Scientist: A cysteine, the only one in the target, sits on a β-strand within this binding site, next to a helix. The target is a plasmid stabilization protein from the Terrabacteria group, and the binder is a nanobody.

Target sequence: MKPPRDELLRAALRRFAANPRDPLLRPHKLKGELGDYWAFSVDDDLRVLFRWDGDVCFLVGIGTHDEVY

Starting nanobody: EVQLVESGGGVVQPGGSLRLSCAASGFTISDYVMYWYRQAAGIERELIAAIRTSGGLIYVDSVKGRFTISRDNSENTMYLQMNSLRAEDTGLYYCARSPTSGKNLGGGDGELSWGQGTLVTVSS

Predicted complex (target, then binder):
């Protein structure tokens, strides 16, 4: 049985807060119109968008794979 | 033995400011990722800010420029300075600690250590 999507999101956010470079999150810089942003994975489809301002991280939104790429 | 005690909540007008405190005991706050969560009525707790062991800061974009998370390691206390408050900021504010120290990653919600919460009401 798969955990609910909100539970997956909360776990991913906690993992991100502990280590934004955690390889399980597959963090990566985006291209094109979203080229100032990064994304990390919650599950196979759902992504969290974020950006850096110096050493400060801002979580800017959430989108599906198709919405982000 | 781990305790987190939030304080500083209250009733303020829109545009006002509050400073929340999270006094920690039973552990050293600089060894853990520390979080502020907010819970509005009828919805689940949502992450609003975090401070990593390195001192690195994370915010949700909706509080950018209005909220500042910080800690004072000598007092073992974390703070949330909230400025330019809006009605949508109303809710219970919780501090939380990661389940493991250092660079270890936390699991699901039930693995965080939580305080009791402090109520912030923004109303005219």
């Amino acid at each position: 049985m798969k955990p609910p999507r909100d539970e997956l999101l909360r776990a991913a956010l906690r993992r991100f807060a502990a280590n934004p470079r955690d390889p399980l999150l597959r963090p990566h810089k985006l291209k094109g119109e979203l080229g100032d942003y990064w994304a990390f994975s919650v599950d196979d489809d759902l992504r969290v968008l974020f950006r850096w301002d110096g050493d400060v991280c801002f979580l800017v939104g959430i989108g599906t794979h198709d919405e982000v790429y | 033995e781990v305790q987190l005690v939030e304080s500083g909540g209250g009733v303020v007008q829109p545009g006002g400011s509050l400073r929340l405190s999270c006094a920690a005991s039973g552990f050293t706050i600089s060894d853990y990722v520390m979080y502020w969560y907010r819970q509005a009525a009828g919805i689940e707790r949502e992450l609003i800010a975090a401070i990593r062991t390195s001192g690195g800061l994370i915010y949700v974009d909706s509080v950018k420029g209005r909220f500042t998370i910080s800690r004072d390691n000598s007092e073992n206390t974390m703070y949330l300075q909230m400025n330019s408050l809006r009605a949508e900021d109303t809710g219970l504010y919780y501090c939380a600690r990661s389940p493991t120290s250092g660079k270890n990653l936390g699991g699901g919600d039930g693995e965080l250590s939580w305080g009791q919460g402090t109520l912030v009401t923004v109303s005219s």

How do they meet?

Colleague: The nanobody's CDR2 pairs backbone to backbone with that cysteine, target C57, and with target L59, while CDR1 and CDR3 rest against the helix. Numbering runs sequentially along each chain and follows no antibody scheme. The structures and binding effects are all model predictions, so experiments might show something different.

Scientist: Call the best design at each point the parent. Binder Y59, in CDR2, lies against target V56 and F58, and its backbone hydrogen-bonds to target C57 and L59. Does Y59W make the nanobody stickier?

Colleague: No, it is predicted to be far less sticky. The variant has no reliable placement on the target. Tryptophan's double ring may be too bulky to sit beside the paired strands.

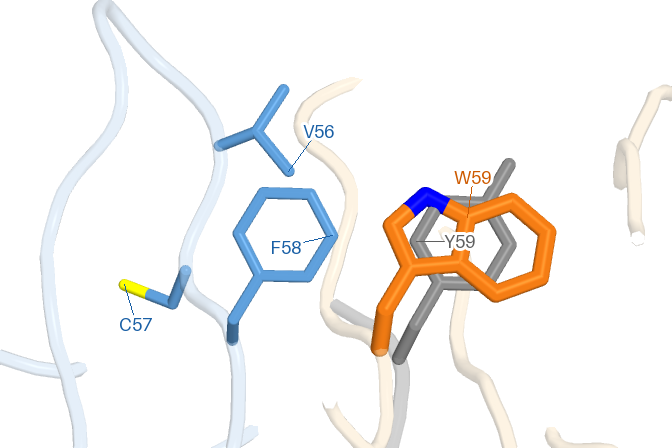
Y59W is shown with target V56, C57 and F58, with the old side chain in gray, the new one in orange and target residues in blue. Here and below, any dashes link polar atoms that lie close in one sampled model; the discussion ignores those that don't recur across predictions.

Scientist: Binder R52, also in CDR2, touches target A17 and P20, where the helix ends. What happens to binding with R52V?

Colleague: Predicted binding decreases sharply, and no convincing complex emerges. A short, branched valine probably lacks both arginine's reach and its capacity for hydrogen bonding.

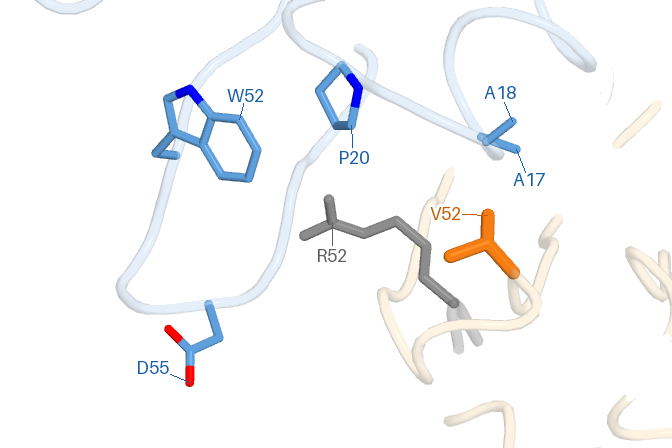
R52V is shown with target A17, A18, P20, W52 and D55.

Scientist: In CDR1, binder V33 rests on target A17 and A18. Is V33A an improvement on the parent?

Colleague: No, it is predicted to be a large step backward, with the binding mode left uncertain. The target's alanines offer only methyl groups, so an alanine opposite them probably leaves a gap.

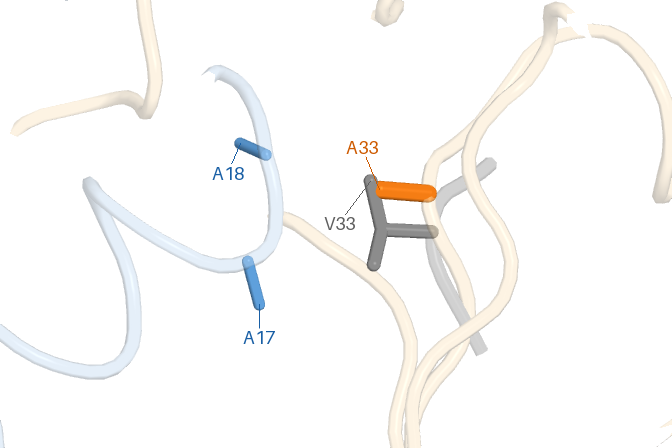
V33A is shown with target A17 and A18.

Scientist: Does V33M, facing those same alanines, make it stickier?

Colleague: No, much less sticky in the prediction, and again without a dependable pose. Methionine is hydrophobic, but its long, flexible chain may fit this shallow surface less well than a compact, branched one.

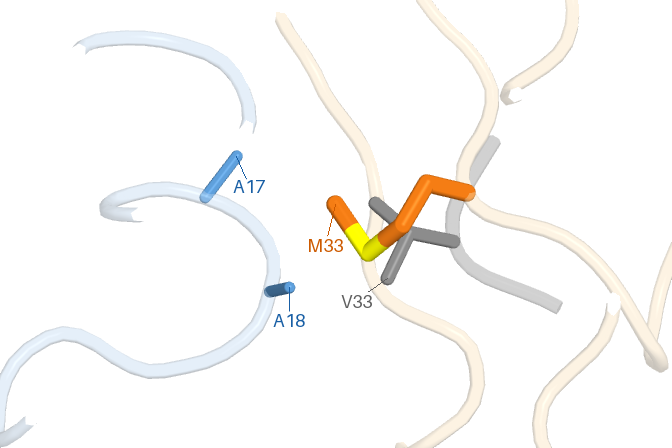
V33M is shown with target A17 and A18.

Scientist: Binder G56, in CDR2, only grazes target D55. What does G56Y do to binding?

Colleague: Computed binding falls steeply, and the nanobody's position becomes unclear. There may be too little room for an aromatic ring beside that target loop.

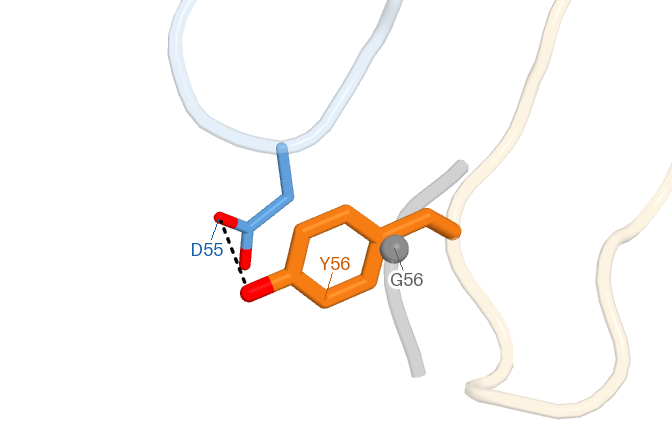
G56Y is shown with target D55.

Scientist: Binder Y35, in CDR1, leans on target R14 and A17. Does Y35D improve on the parent?

Colleague: No, the prediction is a major setback, with no trustworthy arrangement of the two chains. An acid near an arginine sounds attractive, but aspartate is probably too short here, and it gives up the ring that covers the helix.

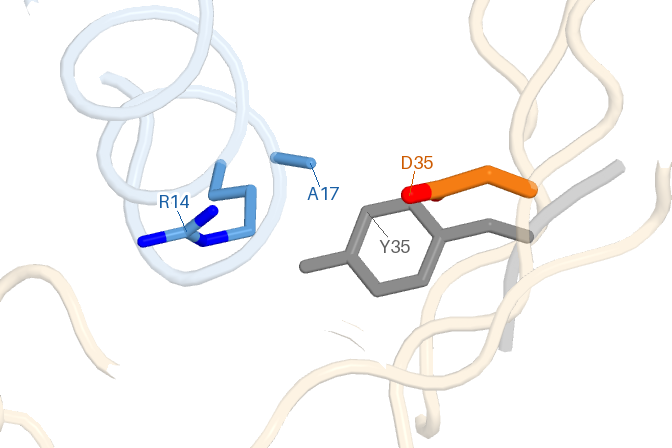
Y35D is shown with target R14 and A17.

Scientist: Back at binder R52, against target A17 and P20, does R52W make it stickier?

Colleague: No, it is modelled as far less sticky and finds no clear pose. Since valine also fares badly, hydrophobic surface seems a poor replacement for a slender, flexible side chain with a charged tip.

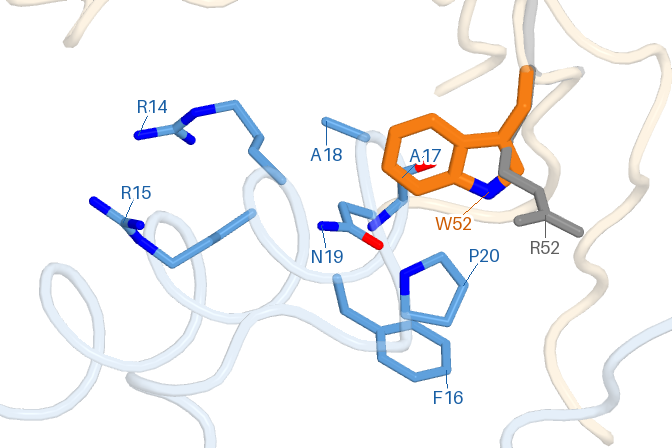
R52W is overlaid on the parent's pose, with target residues R14 through P20.

Scientist: The parent is still the starting design, with binder Y59 on target V56 and F58. What happens with Y59M?

Colleague: Predicted binding increases, and this variant becomes the parent. Binder M59 keeps the backbone bonds to target C57 and L59 and the contact with F58, though it no longer touches V56. Nearby, binder K64 gains a salt bridge to target D53. Given the tryptophan result, a slimmer side chain may let this stretch settle more comfortably along the target strand.

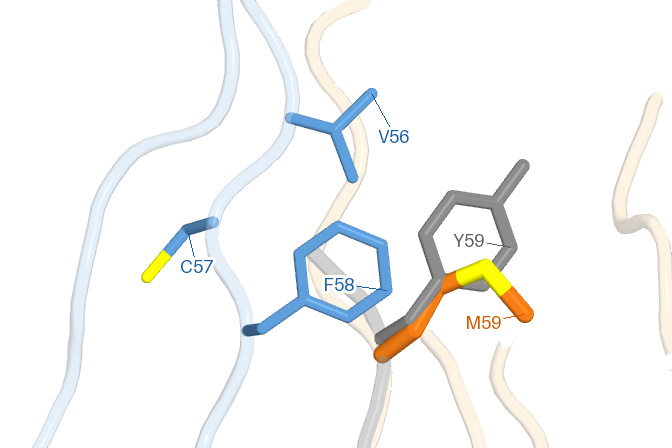
Y59M is shown with target V56, C57 and F58.

Scientist: In this parent, binder V33 contacts just target A17. Is V33I an improvement?

Colleague: Yes, a predicted improvement, and it is carried forward with Y59M. Binder I33 reaches both target A17 and A18. Isoleucine keeps valine's branching and adds a carbon, so it plausibly fills space that alanine leaves empty, without methionine's floppiness.

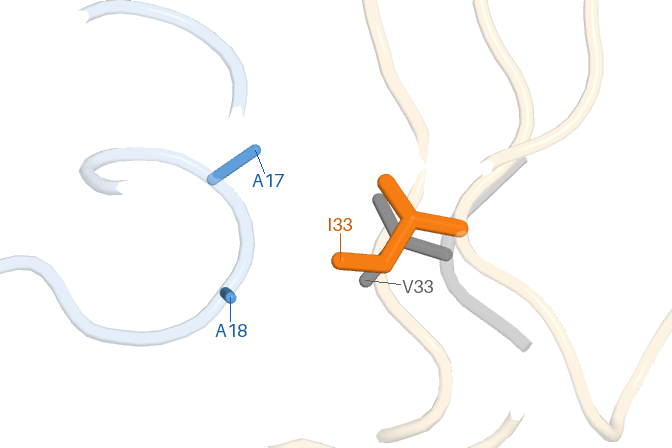
V33I is shown with target A17 and A18.

Scientist: Binder R52 now hydrogen-bonds to the backbone of target A17 and A18, besides touching A17 and P20. Does R52Y make it stickier?

Colleague: No, the expected binding is far weaker, and the complex is poorly defined. The end of a helix exposes backbone carbonyls, which suit arginine's positive, hydrogen-donating tip. Tyrosine, tryptophan and valine presumably cannot cap it in the same way.

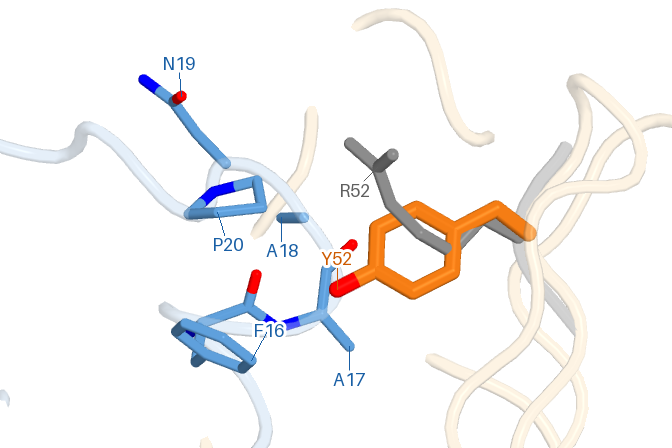
R52Y is overlaid on the parent's pose, with target residues F16 through P20.

Scientist: Binder I58, in CDR2, nestles among target F16, A17 and L59. If I58P goes in, what happens to binding?

Colleague: It drops heavily in the prediction, leaving no credible docking. Proline likely loses hydrophobic contact, and it may also distort the strand that pairs with the target.

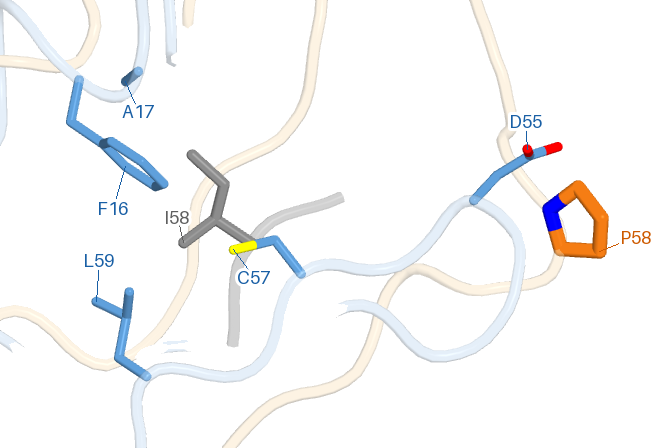
I58P is overlaid on the parent's pose, with target F16, A17, D55, C57 and L59.

Scientist: Is I58T, in that same hydrophobic patch, better than the parent?

Colleague: No, it is computed to be a long step backward, also without a settled pose. Threonine is branched and comfortable in strands, which suggests that backbone shape is not enough and the patch needs isoleucine's nonpolar bulk.

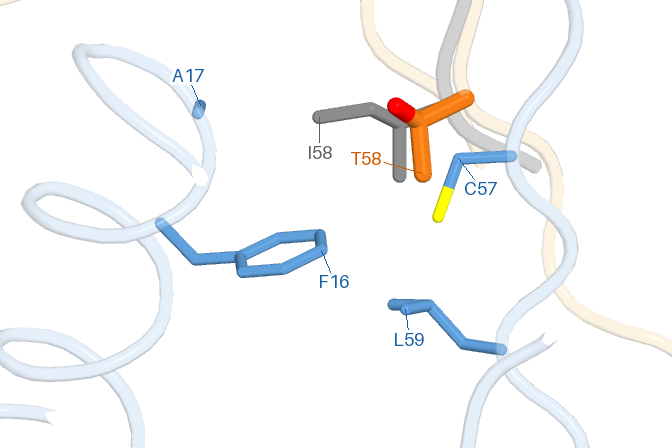
I58T is shown with target F16, A17, C57 and L59.

Scientist: Binder G56 still just brushes target D55. Does G56S make it stickier?

Colleague: No, it is predicted to be about equally sticky, so the parent keeps glycine. The serine makes fuller contact with target D55, while binder K64 loses its salt bridge to target D53. Those changes may offset each other, and a small residue apparently fits where tyrosine does not.

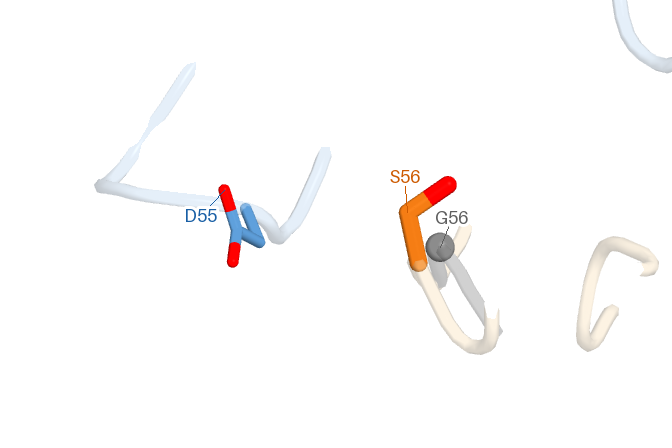
G56S is shown with target D55.

Scientist: Binder L57, in CDR2, sits against target V56 and pairs with the backbone of target C57. What happens to binding with L57M?

Colleague: Modelled binding decreases greatly, although methionine keeps both interactions. Elsewhere, binder E44 trades its contact with target D6 for a salt bridge to R10, and binder G110 loses a backbone hydrogen bond to target R14. These contacts don't readily explain so large a drop.

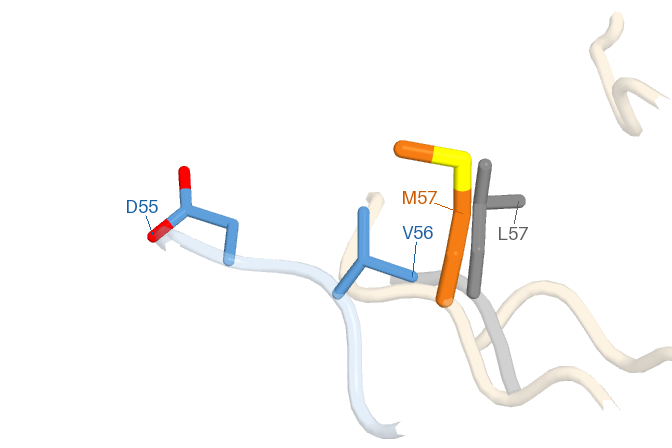
L57M is shown with target D55 and V56.

Scientist: In CDR3, binder K103 hardly reaches target A18. Is K103R an improvement?

Colleague: No, the two are predicted to be roughly equal, and lysine stays. The arginine touches target N19, and binder P99 comes against target R14. These added contacts are perhaps too peripheral to matter.

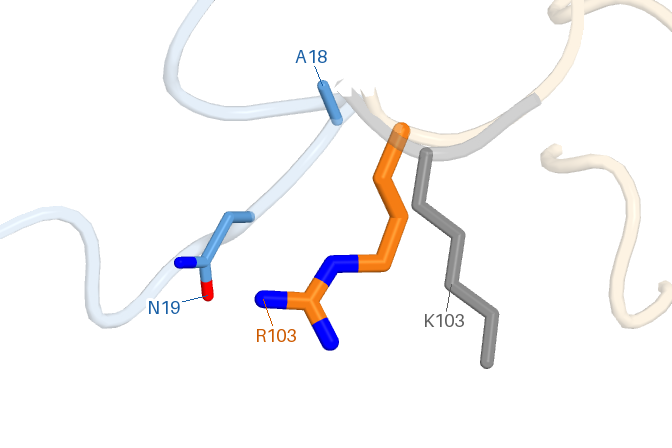
K103R is shown with target A18 and N19.

Scientist: Binder S98, also in CDR3, has no consistent contact with the target. Does S98D make it stickier?

Colleague: Yes, it is predicted to be stickier, and the substitution is kept. Binder D98 forms a salt bridge with target R14, and binder L112 gains contact with target R10. The acid probably complements this arginine-rich helix, and unlike Y35D it does so without giving up a packing side chain.

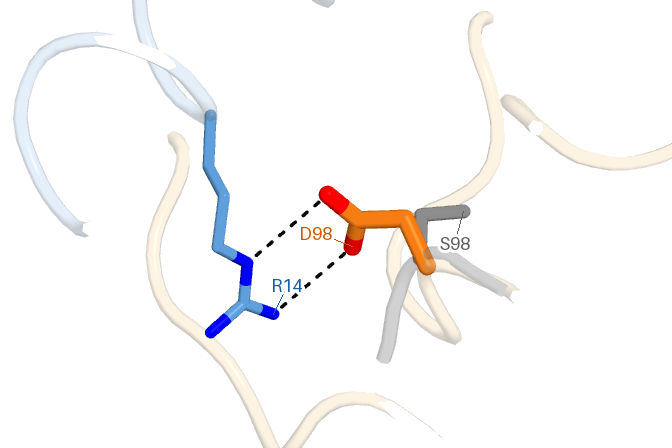
S98D is shown with target R14.

Scientist: Which design comes out best overall?

Colleague: The one carrying V33I/Y59M/S98D. Its predicted binding is far better than the starting design's, and its interface is modelled with confidence.

Final nanobody: EVQLVESGGGVVQPGGSLRLSCAASGFTISDYIMYWYRQAAGIERELIAAIRTSGGLIMVDSVKGRFTISRDNSENTMYLQMNSLRAEDTGLYYCARDPTSGKNLGGGDGELSWGQGTLVTVSS

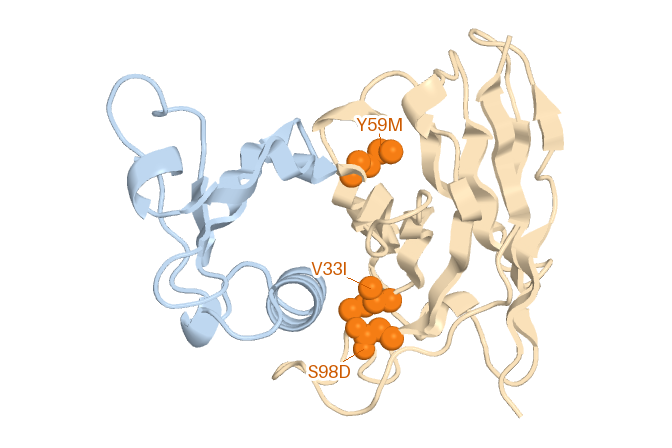
The whole final complex is shown with the target in pale blue, the binder in pale orange and the V33I/Y59M/S98D side chains as orange spheres.

Scientist: So what does this target want from a binder?

Colleague: Along the strand, the predictions favor backbone pairing with target C57 and L59, supported by well-fitted hydrophobic side chains. That means leucine at binder 57, isoleucine at 58 against target F16, A17 and L59, and methionine in preference to an aromatic at binder 59. Along the helix, they favor isoleucine at binder 33 over the target's alanines, tyrosine kept at 35, arginine at 52 to meet the exposed backbone, and aspartate at 98 to pair with target R14.

They disfavor a bulky ring at binder 56, tryptophan at 59, proline or a small polar residue at 58, alanine at 33, and hydrophobic replacements for the arginine at 52. The same side chain can also help or harm depending on its position: methionine suits binder 59 but not 33 or 57, and aspartate is favored where it adds a salt bridge but not where it replaces the ring at 35.